# A nanobody against an HxlR-type helix-turn-helix protein

A proline at the start of a helix sits in the middle of this site on the target, a bacterial HTH hxlR-type domain-containing protein. Its rigid, nonpolar ring is flanked by leucine, methionine and threonine side chains, with a strand and loops nearby.

Target sequence: MYERKIPVDLDCPLRLTISLLNSKWKSCILDELRHKPLRPSELHKLFPEATPRVLDMQLKELVIDGLVDKTIYPELPPRSEYAITPLGMTLIPIIDAMIEWGERNKTLFKAKFGRSACDGVGD

Starting nanobody: EVQLVESGGGLVQPGRSLTLSCAASGFTSDFSVAGWYRQAPGKQRELVAAIGDGLKPYADSVKGRFTISRDNAKNSIYLQMNSLRPEDTALYYCAAMPEETLKMYWGQGTQVTVSS

Here is the predicted structure of the unmutated complex.
């Protein structure tokens, strides 16, 4: 398993929360999974700027952290899906607040920072 | 041994209400989070409601109609389902994570059928 670049910080609740979401794709993945379970291929299509390896690694970390569940259905061929867990769903109001703040303030920052990977999803 | 047992399912007419219950046993502590999932025939299992400390997020399809709650004294989780529609027909599962682990435990499910 790939080692995390930012360790989980249990001493500070704010840093704990940030550590769980502090990557390029994890918060965006959760925002997509809030609606319905998705197959790996569907997630890769939603995030074309992410390499499959990076996206799969971040999905694996979300599963390890209990925010996403991976289910393998006994079909021929076997079908896997990622689904948000109850714990992951409790983060959605926080993600919504971050999206709202970002939308309200993005004009202030566009010339300075450019767009993030999540901007392409919009809705 | 940890067990979650759902009850309260049944056949009901559209527009009516049901309350699902999920009784937990074998846990030594409270749940950190819990939720209700449903799976209709031929469809994916989906989370419809979750409950943590102070937060009760819902799937868009059930907002305003379903209410999740819990009673820690009874180690129970509830789903109040109002204004039921035929598309709510599904096998409903409760799921929960104890405070000491990220392991999610599942019930066996209770069938809800909404038809006239």
């Amino acid at each position: 398993m790939y080692e995390r670049k930012i360790p989980v910080d249990l001493d500070c609740p704010l840093r704990l929360t940030i550590s769980l979401l502090n990557s390029k794709w994890k918060s965006c993945i959760l925002d997509e999974l809030r609606h319905k379970p998705l197959r790996p291929s569907e997630l890769h299509k939603l995030f074309p700027e992410a390499t499959p390896r990076v996206l799969d690694m971040q999905l694996k970390e979300l599963v390890i952290d209990g925010l996403v569940d991976k289910t393998i259905y006994p079909e021929l061929p076997p079908r896997s899906e990622y689904a948000i867990t109850p714990l992951g769903m409790t983060l959605i109001p926080i993600i919504d607040a971050m999206i709202e703040w970002g939308e309200r303030n993005k004009t202030l920052f566009k010339a300075k920072f450019g767009r993030s990977a999540c901007d392409g999803v919009g809705d | 041994e940890v067990q979650l047992v759902e009850s309260g399912g049944g056949l009901v007419q559209p527009g009516r209400s049901l309350t699902l219950s999920c009784a937990a046993s074998g846990f030594t502590s409270d749940f950190s989070v819990a939720g209700w999932y449903r799976q209709a025939p031929g469809k994916q299992r989906e989370l419809v409601a979750a409950i943590g400390d102070g937060l009760k997020p819902y799937a868009d399809s059930v907002k305003g109609r379903f209410t999740i709650s819990r009673d820690n004294a009874k180690n129970s989780i509830y789903l109040q389902m109002n204004s039921l529609r035929p598309e709510d027909t599904a096998l409903y599962y409760c799921a929960a994570m104890p405070e000491e682990t990220l392991k999610m435990y599942w019930g066996q499910g209770t069938q809800v059928t909404v038809s006239s």

Numbering runs sequentially along each chain, not by an antibody scheme. All structures are predicted, and each edit's effect is inferred from those predictions rather than measured.

At the start, target Pro86 is surrounded by binder Val33 (CDR1), Tyr37 and Leu47 (framework), Ala50 (CDR2) and Met104 (CDR3). Binder Leu55 and Pro57 lie along the target helix near Thr90, while binder Met97 and Leu102 meet target Leu87 and Asp65, respectively. Each candidate is built on the template, meaning the best design so far.

## CDR1 and CDR2 against the helix

The first candidate, A34L+G35R+Y58W+A59V, ranks far lower than the starting template. Binder Ala34 and Gly35 originally graze target Pro86, and binder Tyr58 and Ala59 graze target Met89. The variant cannot be placed reliably, so crowding is plausible but no single edit can be blamed.

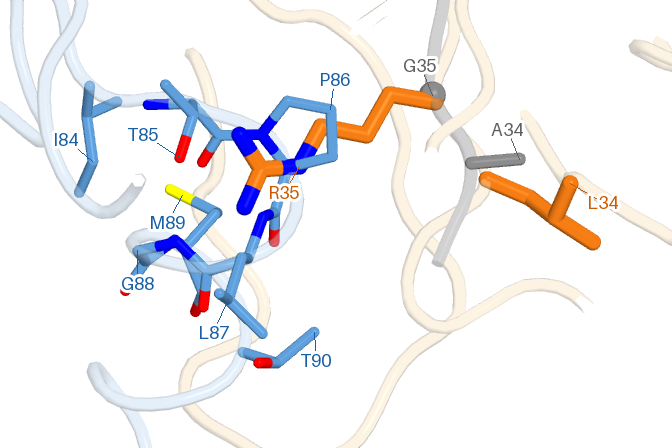
G35R and A34L are overlaid on the earlier pose near target Pro86 and Met89, with old side chains gray, new ones orange and target residues blue. These views use one predicted model apiece and draw its polar contacts as dashes; the text goes by what most predictions agree on, which may be fewer bonds.

With A34V alone, computed binding goes down sharply. Alanine makes only marginal contact with target Pro86, and valine leaves no trustworthy pose. That contact does not explain so large a loss, although a β-branched side chain might disturb the nanobody's own packing.

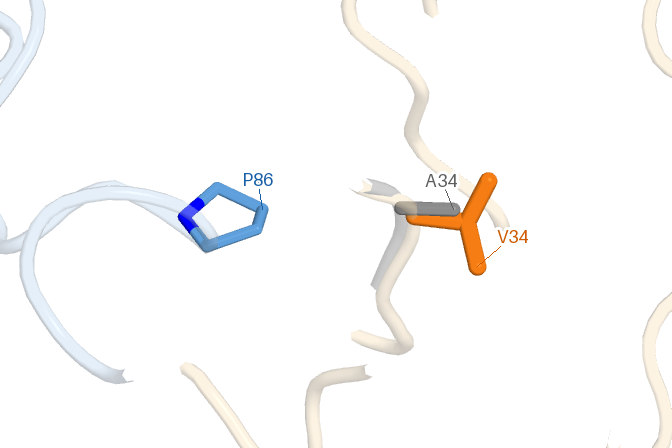
A34V is shown beside target Pro86.

A50W+M97H is predicted to destabilize the complex severely. Binder Ala50 fits against target Pro86 and Met89, and binder Met97 rests on target Leu87. An indole may not fit where a methyl group sits, but with no dependable pose its effect cannot be separated from the histidine's.

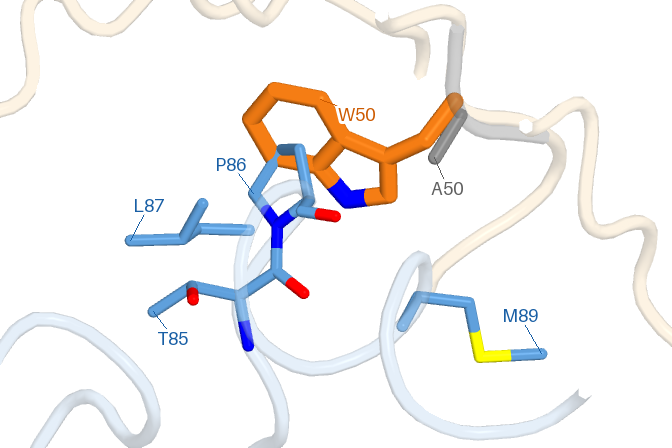
A50W is overlaid on the earlier pose near target Pro86 and Met89.

For V33L+G52Y, the predicted effect is strongly negative. Binder Val33 lies against target Pro86 and Leu87, while binder Gly52 just reaches target Thr90. Both edits add bulk facing the helix, which may be why the prediction no longer settles on a pose.

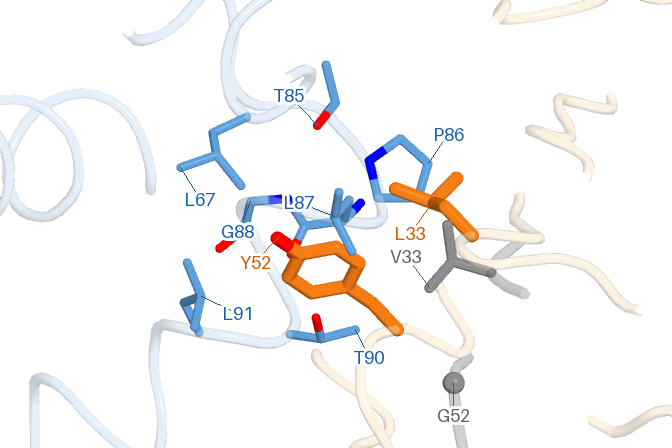
V33L and G52Y are overlaid on the earlier pose near target Pro86, Leu87 and Thr90.

P57V ranks higher and becomes the template. The binder's proline contacts target Met89 and Thr90, whereas valine keeps Met89 and reaches Pro93, a turn further along the helix. A compact, branched hydrophobic group seems to suit the surface between these nonpolar side chains.

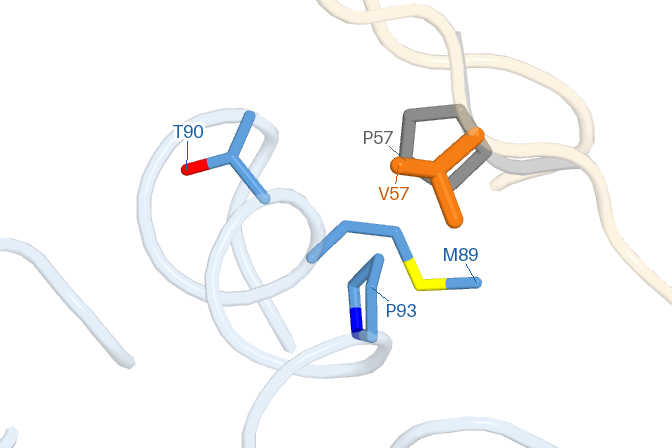
P57V is shown with target Met89, Thr90 and Pro93.

## CDR3 and the residues around the target proline

Computed binding drops steeply with V33A+A50L+G52N+L102N. In the template, binder Val33 and Ala50 flank target Pro86, binder Gly52 skims target Thr90, and binder Leu102 leans on target Asp65. The edits redistribute bulk around the proline and add polar amides, but no reliable pose emerges to show which change matters.

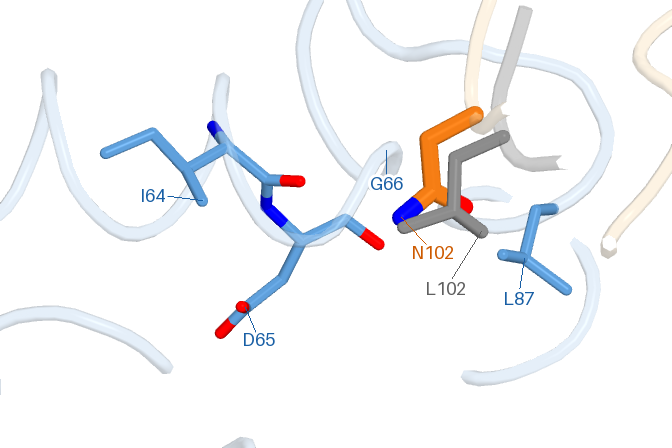
L102N is overlaid on the earlier pose near target Asp65, Gly66 and Leu87.

M104L is predicted to stabilize the complex and is carried forward. In the current template, binder Met104 touches target Asp69, Thr85 and Pro86, and leucine retains only Thr85 and Pro86. The contacts alone do not explain the gain, though a less flexible side chain may cost less to hold in place.

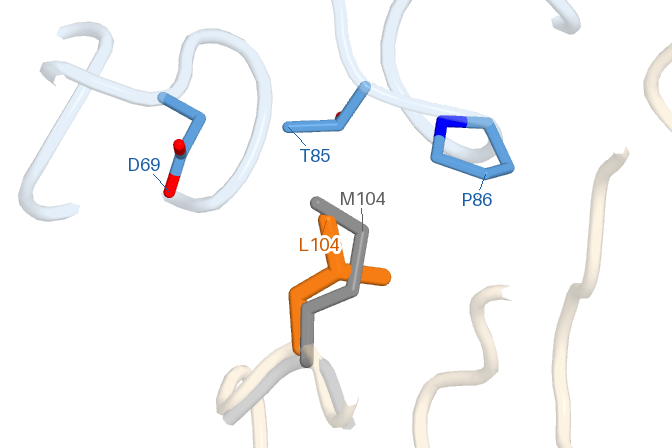
M104L is shown with target Asp69, Thr85 and Pro86.

With A34Y+G52L+M97Q+P98A, computed binding goes up, and all these edits enter the template. Where binder Met97 simply rests on target Leu87, Gln97 hydrogen-bonds to target Thr85 and the backbone of Gly66 and Leu87, and lies against Thr85 and Pro86. Binder Tyr34 still only grazes target Pro86, binder Leu52 brushes target Leu87 and Thr90, and position 98 makes no lasting contact before or after.

Nearby, binder Leu102 shifts from target Asp65 to Gly66 and Leu87, while binder Gln44 and Leu104 lose packing against target Glu81 and Thr85, respectively. The Gln97 amide, able to both donate and accept hydrogen bonds, is an attractive explanation, but no candidate isolates it.

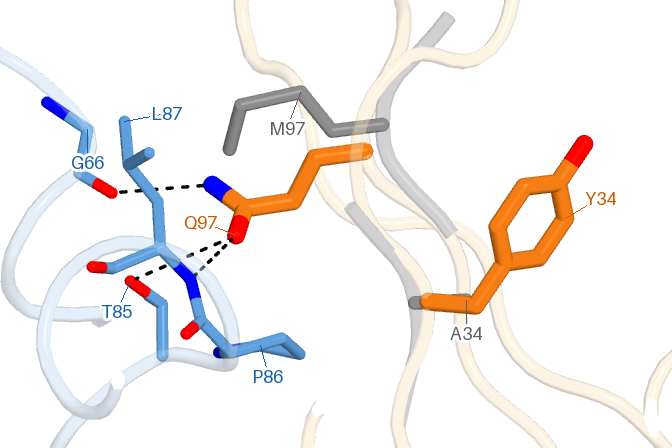
M97Q and A34Y are shown with target Gly66, Thr85, Pro86 and Leu87.

G35Y+A59L ranks far below this new template. Binder Gly35 and Ala59 have only glancing contact with target Pro86 and Met89, respectively, and the larger pair yields no credible pose. Glycine may leave space that the proline needs, although the leucine could also contribute.

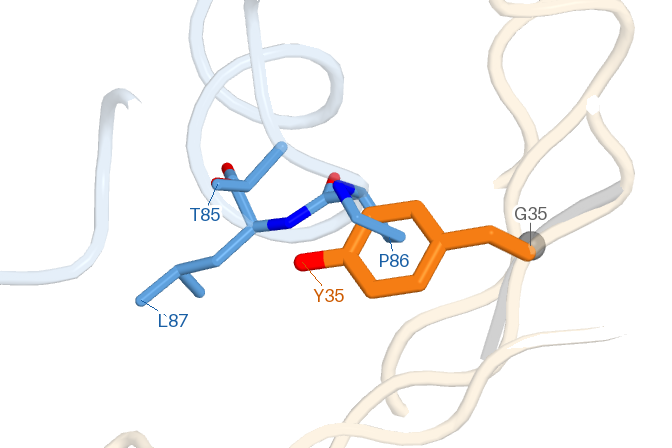
G35Y is overlaid on the earlier pose near target Thr85, Pro86 and Leu87.

The predicted effect of V33M+V57N is large and negative. Binder Met33 keeps target Leu87 but loses Pro86, and binder Asn57 keeps target Met89 but loses Pro93. Binder Leu47 and Gln97 also come off Pro86, and binder Gln44 loses its hydrogen bond to the target Pro37 backbone. New packing by binder Gln44, Leu52 and Leu102 apparently cannot make up for the looser fit around both helical prolines.

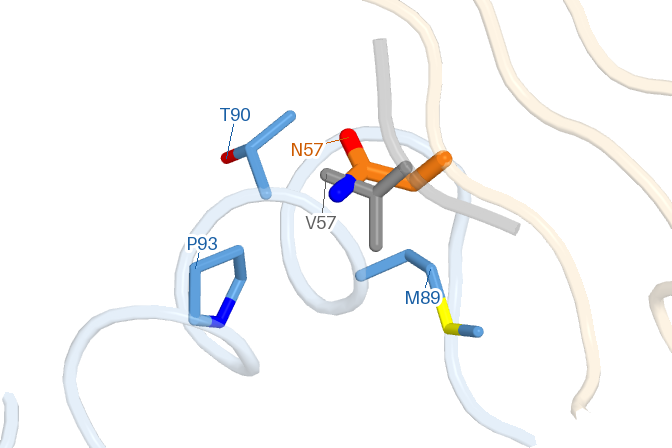
V57N is shown with target Met89, Thr90 and Pro93.

L104R sends computed binding far down. Like leucine in this template, arginine contacts target Asp69 and Pro86, and it adds a salt bridge to Asp69. However, binder Gln97 loses its packing against target Thr85 and Pro86, and binder Gln44 loses its bond to the target Pro37 backbone. The charge pair seems not to repay the disturbance elsewhere.

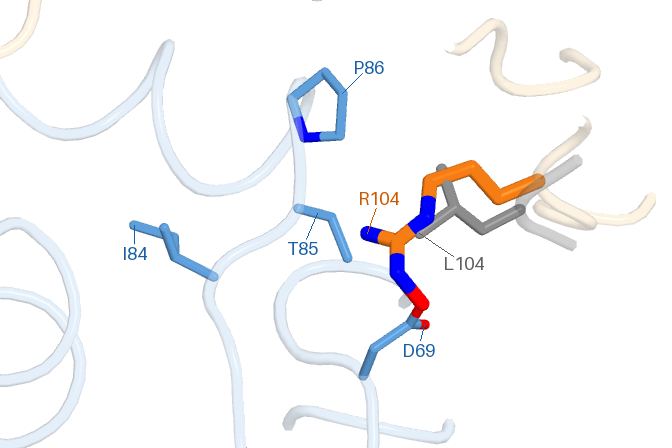
L104R is shown with target Asp69, Thr85 and Pro86.

Y34W+L104Y is predicted to destabilize the complex greatly. Binder Trp34, like tyrosine, hardly reaches target Pro86. Binder Tyr104 keeps Pro86, trades target Asp69 for Thr85 and hydrogen-bonds to the target Leu87 backbone. Meanwhile, binder Gln97 loses its bond to target Gly66 and its packing against Thr85 and Pro86, suggesting that Tyr104 competes with it for space.

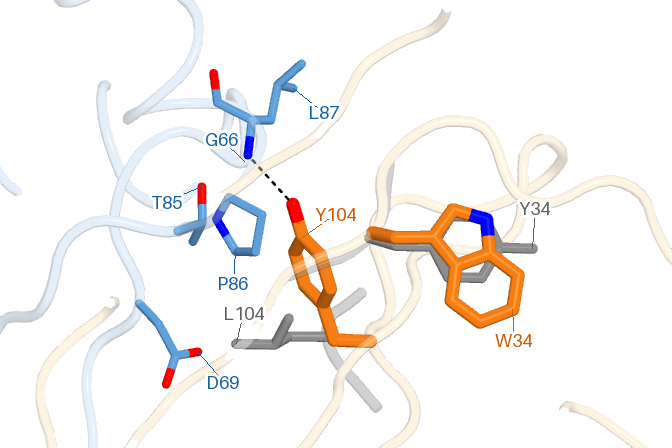
L104Y and Y34W are shown with target Gly66, Asp69, Thr85, Pro86 and Leu87.

## Along the helix from target Pro86 to Pro93

V57W ranks much lower. Tryptophan holds target Met89 but gives up valine's contact with Pro93, and binder Ala50 loses Met89, although binder Leu52 gains target Thr90. Hydrophobicity alone appears insufficient here, since the broad ring probably shifts how CDR2 lies on the helix.

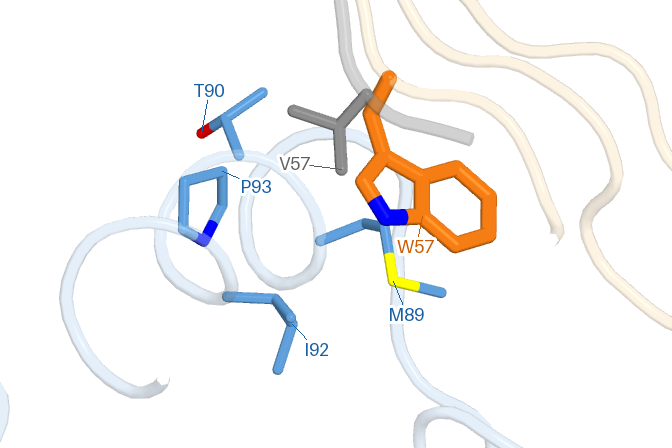
V57W is shown with target Met89, Thr90 and Pro93.

For A59W the predicted effect is negative, though less severe. Alanine skims target Met89, and tryptophan extends that faint contact to target Arg34 and His35. The ring finds no firm packing, but the contacts give no clear cause for the decline.

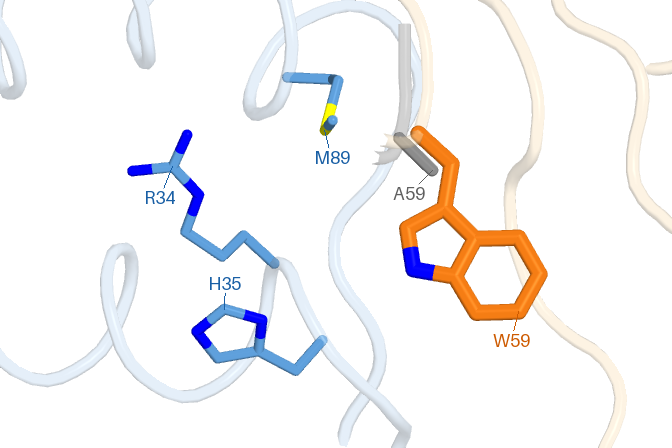
A59W is shown with target Arg34, His35 and Met89.

V33A+Y34A raises computed binding and becomes the template, restoring the original alanine at position 34. Binder Ala33 still contacts target Pro86 and Leu87, and binder Ala34 grazes Pro86 as tyrosine does. Binder Leu47 and Gln97 actually lose packing against Pro86, so the contacts do not account for the gain. Smaller side chains may relieve strain within the nanobody.

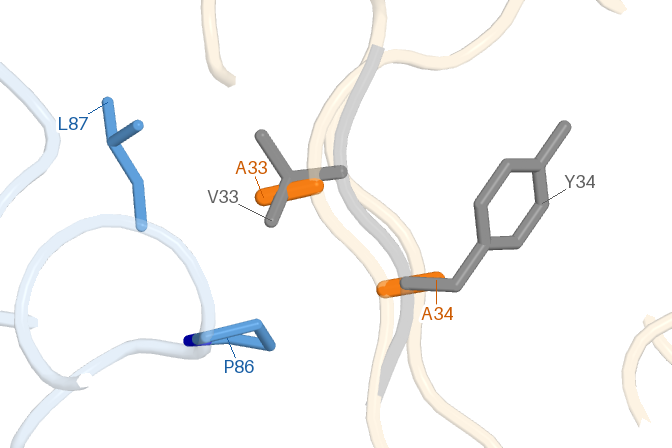
V33A and Y34A are shown with target Pro86 and Leu87.

A33M+V57K has a strongly negative predicted effect. In the template, binder Ala33 meets target Pro86 and Leu87, and binder Val57 spans target Met89 and Pro93. The variant has no reliable pose, and either the extra length at 33 or a charge facing nonpolar surface at 57 could be responsible.

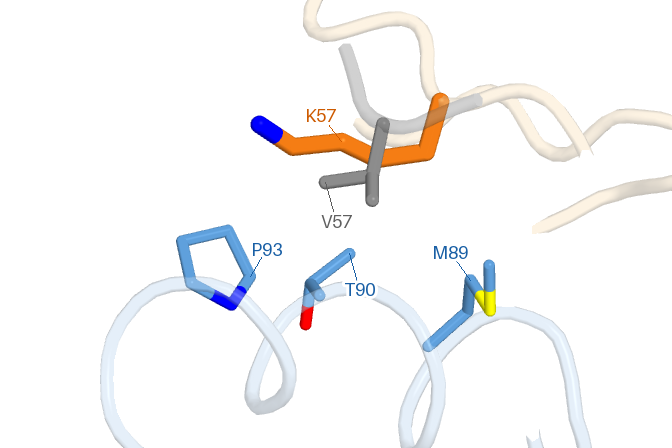
V57K is shown with target Met89, Thr90 and Pro93.

With G35E, computed binding falls a long way. Binder Gly35 lies just within reach of target Pro86, and glutamate leaves the complex without a convincing pose. Together with the arginine and tyrosine candidates, this single edit suggests there is little room for a large side chain, whatever its charge.

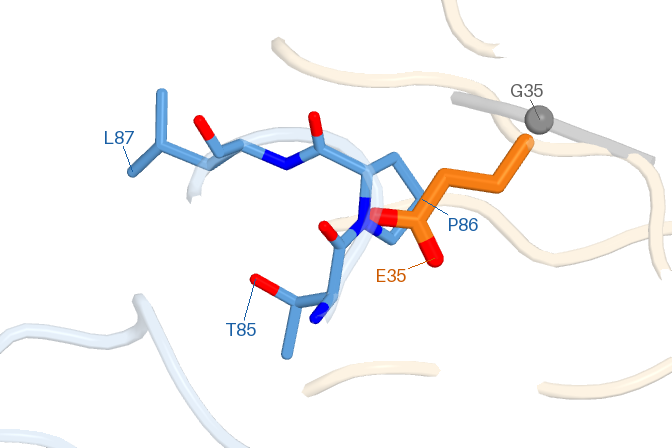
G35E is overlaid on the earlier pose near target Thr85, Pro86 and Leu87.

## The whole interface

The best design carries V33A+G52L+P57V+M97Q+P98A+M104L. It ranks far higher than the starting nanobody, and its interface is confidently predicted.

Final sequence: EVQLVESGGGLVQPGRSLTLSCAASGFTSDFSAAGWYRQAPGKQRELVAAILDGLKVYADSVKGRFTISRDNAKNSIYLQMNSLRPEDTALYYCAAQAEETLKLYWGQGTQVTVSS

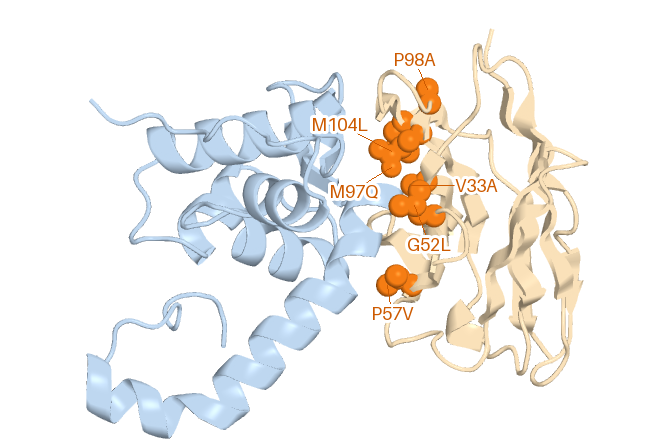
The final complex is shown with the target pale blue, the binder pale orange and side chains that differ from the start as orange spheres.

The predictions favor a close, mostly nonpolar cradle for target Pro86, formed by binder Ala33, Tyr37, Ala50 and Leu104, with glycine kept at 35. Along the helix they favor aliphatic side chains: binder Leu47 against target Ile84 and Met89, Leu55 against target Thr90, and a compact Val57 between target Met89 and Pro93. Binder Leu102 covers target Gly66 and Leu87.

The favored polar contacts come from neutral side chains and go largely to the target backbone. Binder Tyr37 bonds to the backbone of target Ile84, and binder Gln44 to that of target Pro37 as well as to Glu81, though neither position is varied. Binder Gln97 bonds to the backbone of target Gly66 and Leu87, with its benefit seen only alongside other edits.

On the evidence of single edits, the predictions disfavor valine at binder position 34, glutamate at 35, tryptophan at 57 or 59, and arginine at 104 despite its salt bridge. Combined edits also argue, less firmly, against long or bulky side chains at 33, 35 and 50, polar ones at 57, and tyrosine at 104.